Client: Which surface of the target does this minibinder cover? The target is immunity protein 53 of a Streptomyces polymorphic toxin system.

Its sequence is: MPEYTISTESGSDWPDIPPGDLSSYLLPKSLQCEIVDDRDALVFRVGKTTVSVSWELAGTWYVDVEGSESSESADLIAAEIAQQLGDTTGEQAVHYKVTD

The 93-residue starting binder is: SITINFKGVTIILEFDEKKQELIITVTVGGVTRVYTFKKVGGKVRINKKKQRNQLKNHLSSLSDKDFKELLLKADKQMRRLARQHKFKILQVN

Folding the sequences together gives this model.
């Protein structure tokens, strides 16, 4: 199950996003997404893949990709979220795969 | 449980399967604070902004750099605990 963190290139913290605004900042425009939940965290579906996006204590965004057909498709989804976040905030975004 | 030791701070992360609770215990300088969060529907909801502020006040002896490094460690270990116990941690307001 692929997992990612999204950080600012500068290392500064992302601000938290009010729950009503999660999809506008984080939902990738380039993918056909079905929103499942945007109250507490953003949860959406791309085909059979379920994606959860949430803010973390260190000021990063965390992405959890379930049921992707490949690691490449999960990587693409994470990259699209990072791009959307960067576009909507004006901060340069970098995503990292979690390798515990 | 998972224990983090970092520059005089101890954080213990536990998931109590019987109570369905995530328990975060933080000790520095002999002062201990315990935070408990209920798992409901496979999810543990935490107001992480409030939690971060509480931690910053409790751990005020750490530099900003060390505080952020500790939070990165805590986030990583909370994700590990969540995987081990099959739940997801969600930020709430």
């Amino acid at each position: 199950m692929p997992e990612y963190t999204i950080s600012t290139e500068s290392g500064s913290d992302w601000p938290d996003i009010p729950p009503g605004d999660l999809s506008s900042y984080l939902l990738p425009k380039s993918l056909q997404c079905e929103i499942v939940d945007d109250r507490d965290a953003l949860v959406f579906r791309v085909g059979k893949t379920t994606v959860s996006v949430s803010w973390e204590l260190a000021g990063t965004w965390y992405v959890d990709v379930e049921g992707s057909e490949s690691s490449e498709s999960a990587d693409l989804i994470a990259a699209e979220i990072a791009q959307q976040l960067g576009d909507t905030t004006g901060e340069q975004a970098v995503h990292y795969k979690v390798t515990d | 449980s998972i224990t983090i030791n970092f520059k005089g701070v101890t954080i213990i992360l536990e998931f109590d399967e019987k109570k369905q609770e995530l328990i975060i215990t933080v000790t520095v300088g002999g002062v201990t604070r315990v935070y408990t969060f209920k798992k409901v529907g496979g999810k543990v909801r935490i107001n992480k902004k409030k939690q971060r502020n509480q931690l910053k006040n409790h751990l005020s002896s750490l530099s900003d750099k060390d505080f952020k490094e500790l939070l990165l460690k805590a986030d990583k270990q909370m994700r590990r605990l969540a995987r081990q116990h099959k739940f997801k941690i969600l930020q709430v307001n």

Consultant: It covers an acidic face of strands and loops surrounding the target's W55, E56, L57 and A58, mainly using its own helices 1 and 2 and strand 6. Every structure and binding effect here comes from computation, not measurement.

Client: Take the start as the working design, against which each mutant is compared. What does R79A in the binder's helix 2 do?

Consultant: It is predicted to weaken binding. Arginine forms a salt bridge with target E56 and rests against Y62. Alanine still touches Y62, so the missing charge pair is the likely cost.

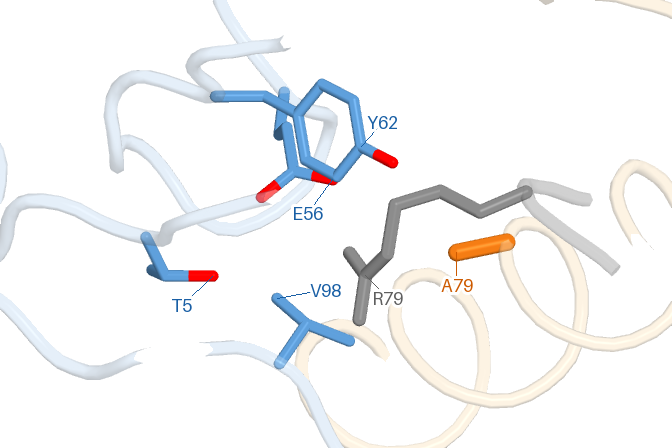
R79A beside target E56 and Y62, with the old side chain gray, the new one orange and target residues blue. Here and below, any dashes link polar atoms that lie close in one sampled model; the discussion ignores those that don't recur across predictions.

Client: And R80S, next along the helix?

Consultant: Predicted binding is about the same, and the mutation is not kept. Serine gives up the contact with target D100, while binder R79 gains a salt bridge to that residue, which may compensate.

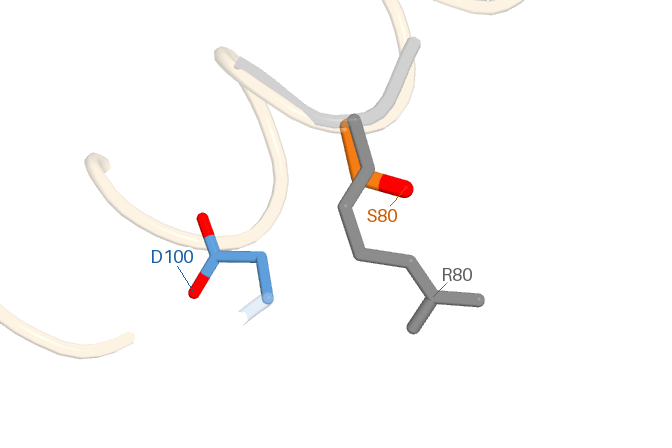
R80S near target D100.

Client: What about R52H in helix 1?

Consultant: This mutant is expected to bind more weakly. Histidine preserves the hydrogen bond to the backbone of target L57, but loses the packing there and the salt bridge to D13. Binder K68 loses its bridge to D13 too. A shorter, mostly neutral side chain seems a poor partner for this acidic loop.

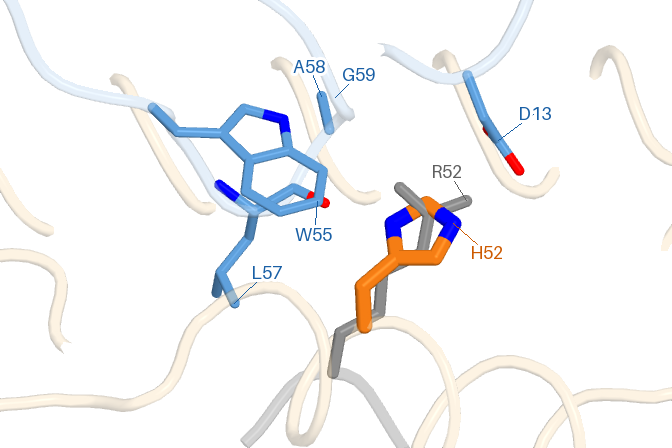
R52H with target D13 and L57.

Client: And proline there, R52P?

Consultant: That is also predicted to weaken binding. Proline only grazes target L57, with neither the hydrogen bond nor the D13 bridge, and binder K48 and Q51 come away from L57. Proline may also distort the helix.

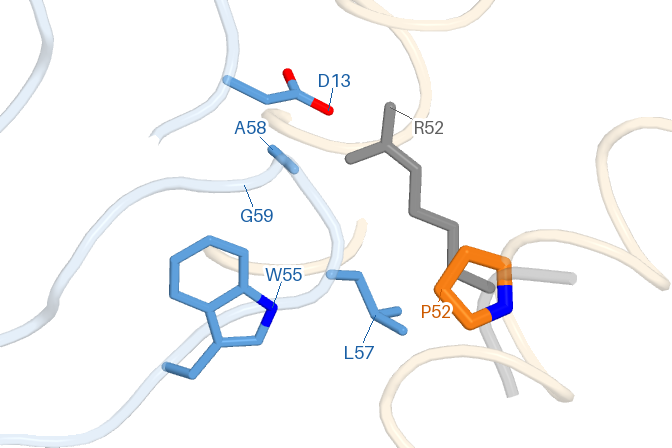
R52P with target D13, W55 and L57.

Client: How does K68F in helix 2 fare?

Consultant: Modelled binding weakens. Lysine pairs with target D13 and hydrogen-bonds to the backbone of G11. Phenylalanine lies against target A58 and T60 instead, which apparently does not repay the lost polar contacts.

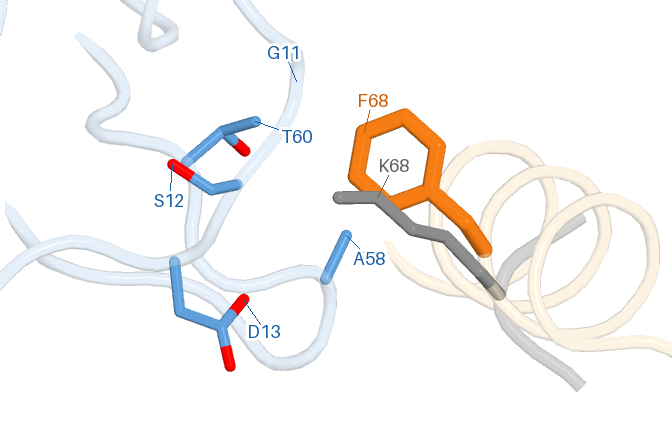
K68F among target G11, D13, A58 and T60.

Client: What does D75E do, in the same helix?

Consultant: It is predicted to weaken binding. Aspartate hydrogen-bonds to the backbone of target L57 and A58, despite the like charge of E56 nearby. Glutamate loses the A58 bond, and binder M78 slips off L57. The extra carbon probably spoils a close fit to the loop.

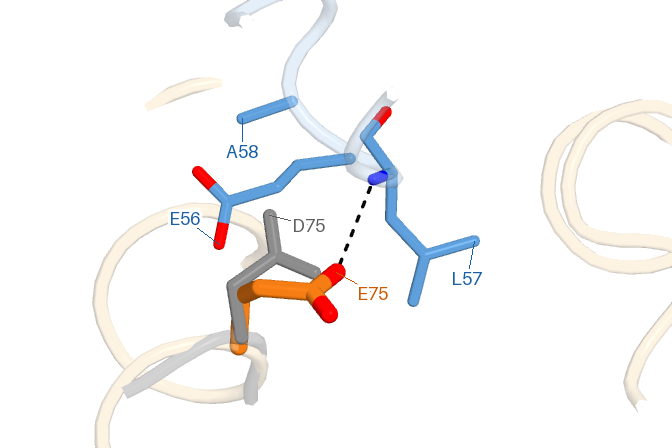
D75E beside target E56, L57 and A58.

Client: What about R83N/N93V, in helix 2 and at the binder's tail?

Consultant: Together they lower predicted binding. Asparagine gives up arginine's salt bridges to target E3 and D100, while valine maintains the tail's contact with target P19. The bridges are the visible loss, but neither mutation can be blamed alone.

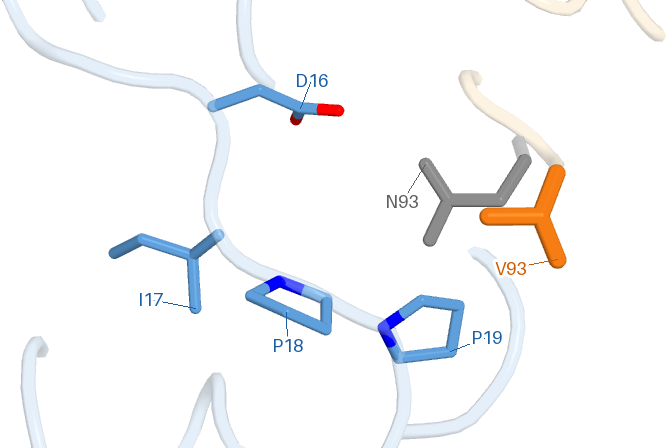
N93V near target P18 and P19.

Client: And Q91Y in strand 6?

Consultant: It is predicted to strengthen binding, and it enters the working design. Glutamine touches only target W55, whereas tyrosine spreads across W55, E56 and L57. Binder K68 also gains a hydrogen bond to the backbone of target A58. Binder K48 and M78 lose some packing on this patch, so the broad ring plausibly takes over the job of covering it.

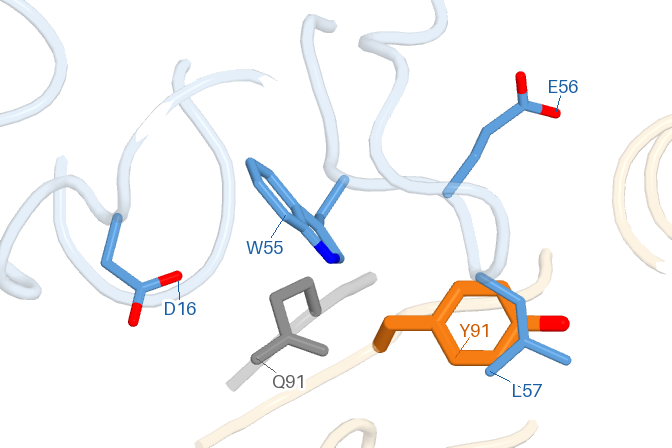
Q91Y with target W55, E56 and L57.

Client: What happens with Y91E on that new background?

Consultant: Predicted binding falls sharply. The ring's packing disappears, and glutamate merely brushes target D40. It probably suffers both from covering less surface and from bringing negative charge to an acidic face.

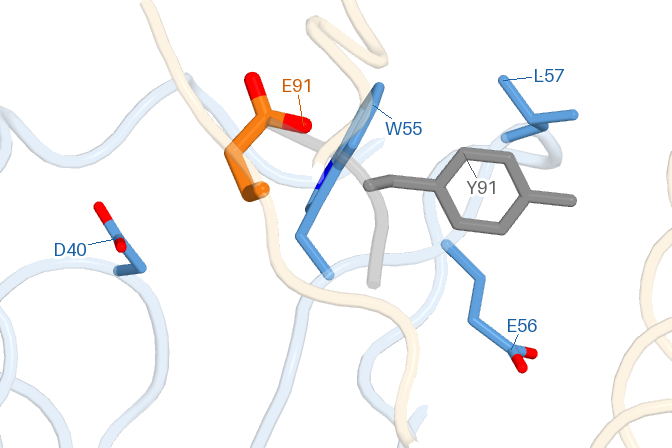
Y91E with target D40, W55, E56 and L57.

Client: Back in helix 2, what does D75T do?

Consultant: It is expected to weaken binding. Threonine removes the like charge beside target E56 and still touches that residue, but the hydrogen bonds to the L57 and A58 backbone vanish. Together with D75E, this suggests that aspartate's geometry is worth more than relief from repulsion.

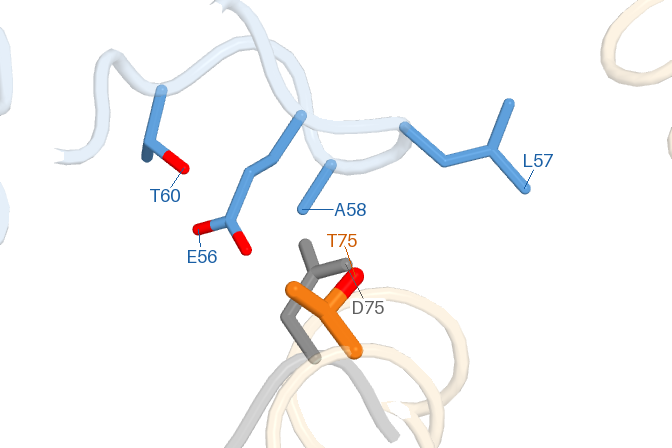
D75T beside target E56, L57 and A58.

Client: How about K73I/Y91E?

Consultant: The pair is predicted to weaken binding greatly. Position 73 in helix 2 has no lasting target contact before or after, and glutamate only skims target D40, A41 and W55. Y91E alone gives a large drop, so it is probably responsible here too.

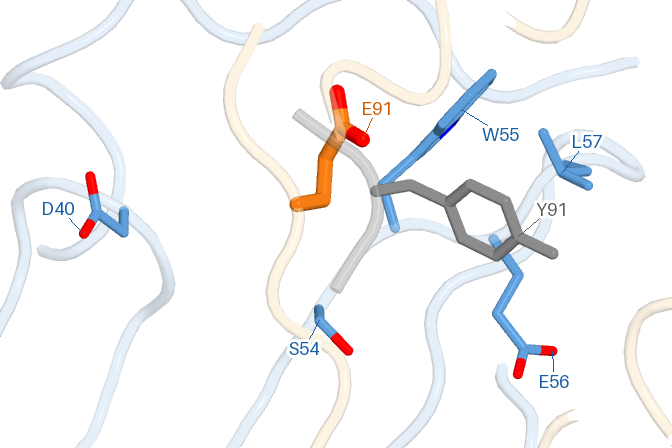
Y91E in the double mutant, near target D40, W55 and L57.

Client: And R83Y in helix 2?

Consultant: Computed binding is essentially unchanged, so arginine stays. Tyrosine loses the bridges to target E3 and D100 and finds no stable replacement. Those bridges therefore look dispensable, which cautions against using them to explain R83N/N93V.

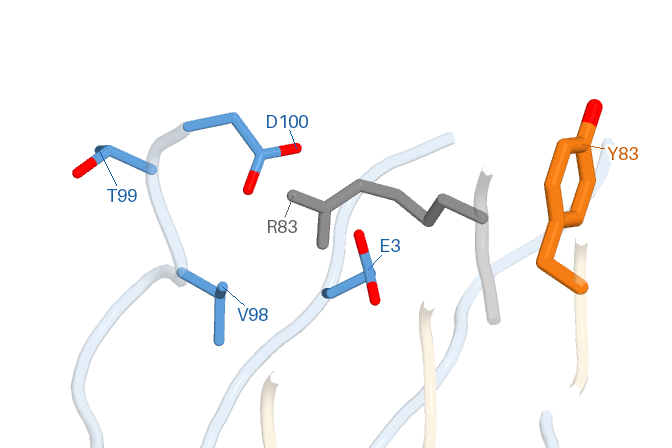
R83Y near target E3 and D100.

Client: What about K48A/R52D, both in helix 1?

Consultant: This mutant is predicted to bind far more weakly. Alanine retains little of lysine's contact with target W55. Aspartate loses the bridge to target D13 and the hydrogen bond to L57. Removing positive charges and adding a negative one probably suits this acidic surface badly, though each mutation's share is unknown.

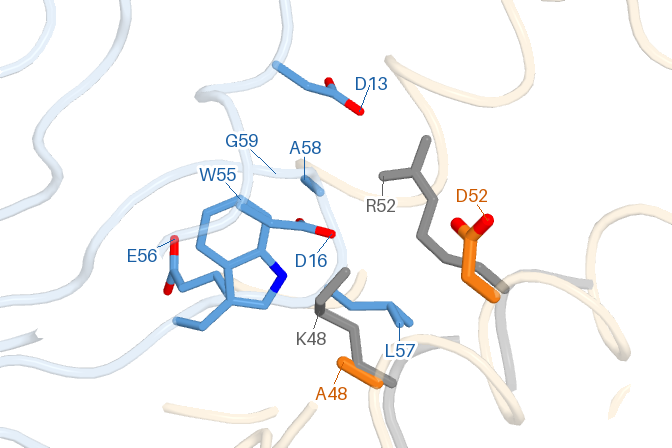
K48A/R52D with target D13, D16, W55 and L57.

Client: What does R83K do?

Consultant: It strengthens predicted binding and joins Q91Y in the working design. Lysine keeps the salt bridge to target E3 but not the one to D100, and binder Q51 loses its contact with target L57. These contacts do not explain the gain.

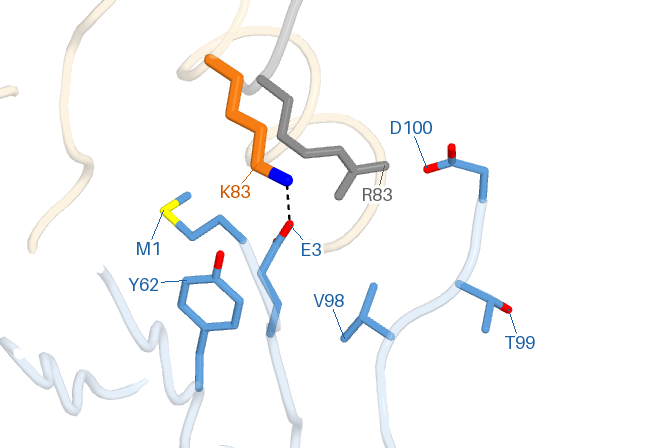
R83K near target E3, Y62 and D100.

Client: And R52K/L90R, in helix 1 and strand 6?

Consultant: The pair is predicted to strengthen binding, and both are carried forward. Lysine preserves the bridge to target D13 and the backbone hydrogen bond to L57. Arginine at 90 extends leucine's contact with target D40 to A41, and binder K43 gains a bridge to target D37. Extra positive charge near these aspartates may help, but the credit belongs to the pair.

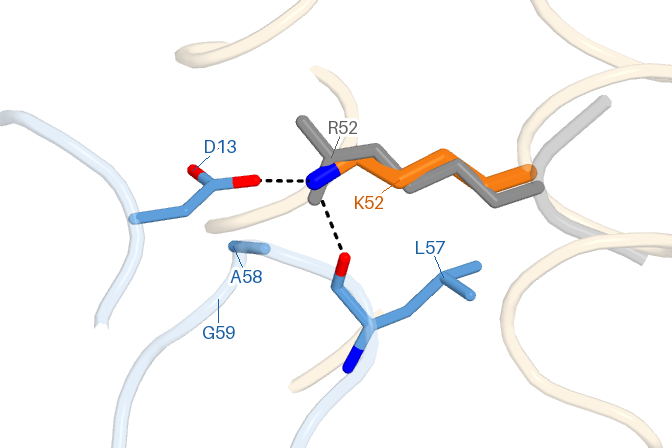
R52K with target D13 and L57.

Client: How does Y91R compare?

Consultant: Modelled binding is weaker, so tyrosine remains. Arginine still lies along target W55, E56 and L57, and binder K88 even gains bridges to target D64 and E66. The contacts alone do not account for the loss; perhaps a rigid aromatic ring fits this patch better than a flexible chain.

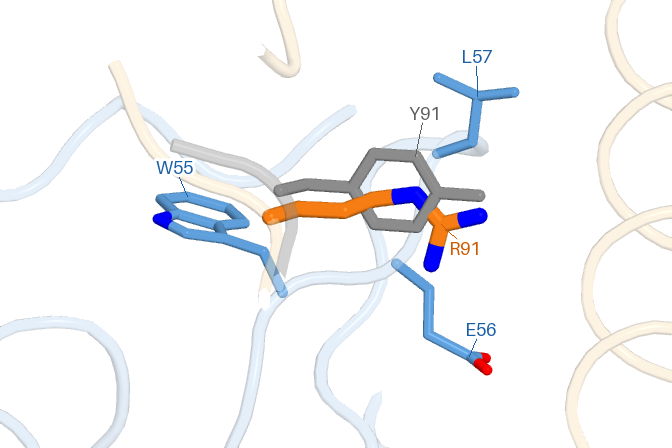
Y91R with target W55, E56 and L57.

Client: What about Q77E in helix 2?

Consultant: It leaves predicted binding about where it is and is not adopted. Neither side chain holds a contact with the target, which probably explains why a negative charge is tolerated here.

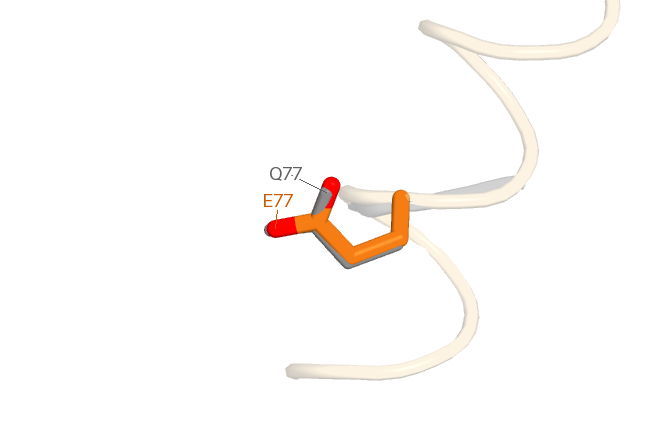
Q77E, with no target residue near enough to be drawn.

Client: And K68R, in the same helix?

Consultant: No clear change in binding is predicted, and lysine stays. Arginine keeps the hydrogen bond to target G11 and packs against it, but loses the A58 bond and the D13 bridge. Binder K88 gains a bridge to target D64, which may offset that. Set beside K68F, this hints that a positive side chain able to reach G11 is useful here.

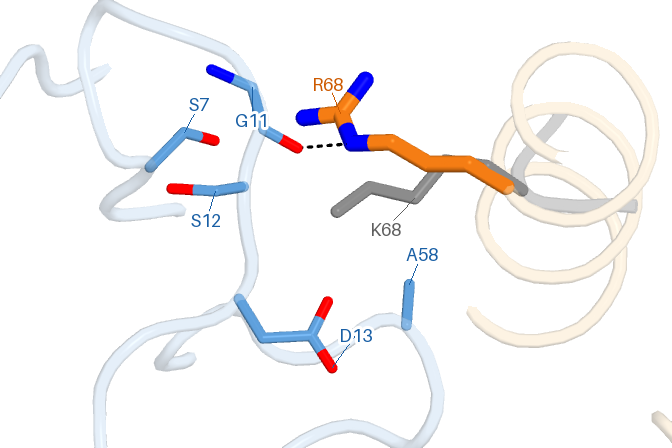
K68R among target G11, D13 and A58.

Client: Which design comes out best overall?

Consultant: The one carrying R52K/R83K/L90R/Q91Y. It is predicted to bind far more strongly than the start, and its interface is modelled with confidence.

Its sequence is: SITINFKGVTIILEFDEKKQELIITVTVGGVTRVYTFKKVGGKVRINKKKQKNQLKNHLSSLSDKDFKELLLKADKQMRRLAKQHKFKIRYVN

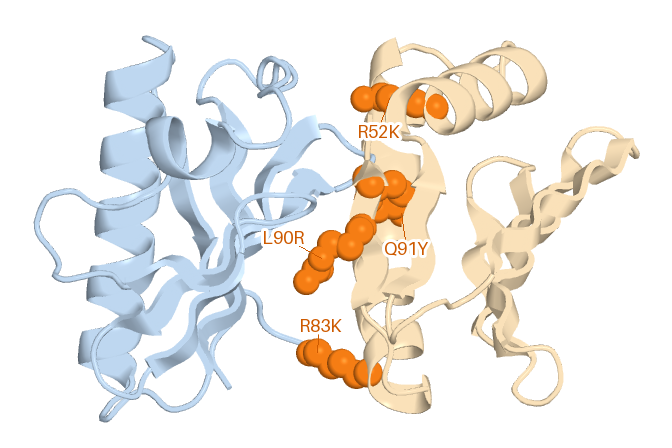
The final complex, with the target pale blue, the binder pale orange and the side chains of R52K/R83K/L90R/Q91Y as orange spheres.

Client: So what does this target want from a binder?

Consultant: The predictions favor a close fit over the target's W55 to A58, surrounded by positive charge. At the centre, they prefer tyrosine at binder position 91 to cover W55, E56 and L57, and a short aspartate at 75 to hydrogen-bond to the loop backbone. Binder L71 and L72 add nonpolar packing, though no mutant tests them.

Around that centre, they favor lysine or arginine at 52 and 68, facing the target loop that holds G11 and D13, and arginine at 79 to pair with target E56. Lysine does best at 83, for unclear reasons, and arginine at 90 is supported only together with R52K. Binder K43, R45, K48 and K49 complete the rim by pairing with target aspartates.

The predictions argue most strongly against glutamate at 91 and against K48A/R52D. They also disfavor histidine or proline at 52, phenylalanine at 68, alanine at 79, and threonine or even the closely related glutamate at 75.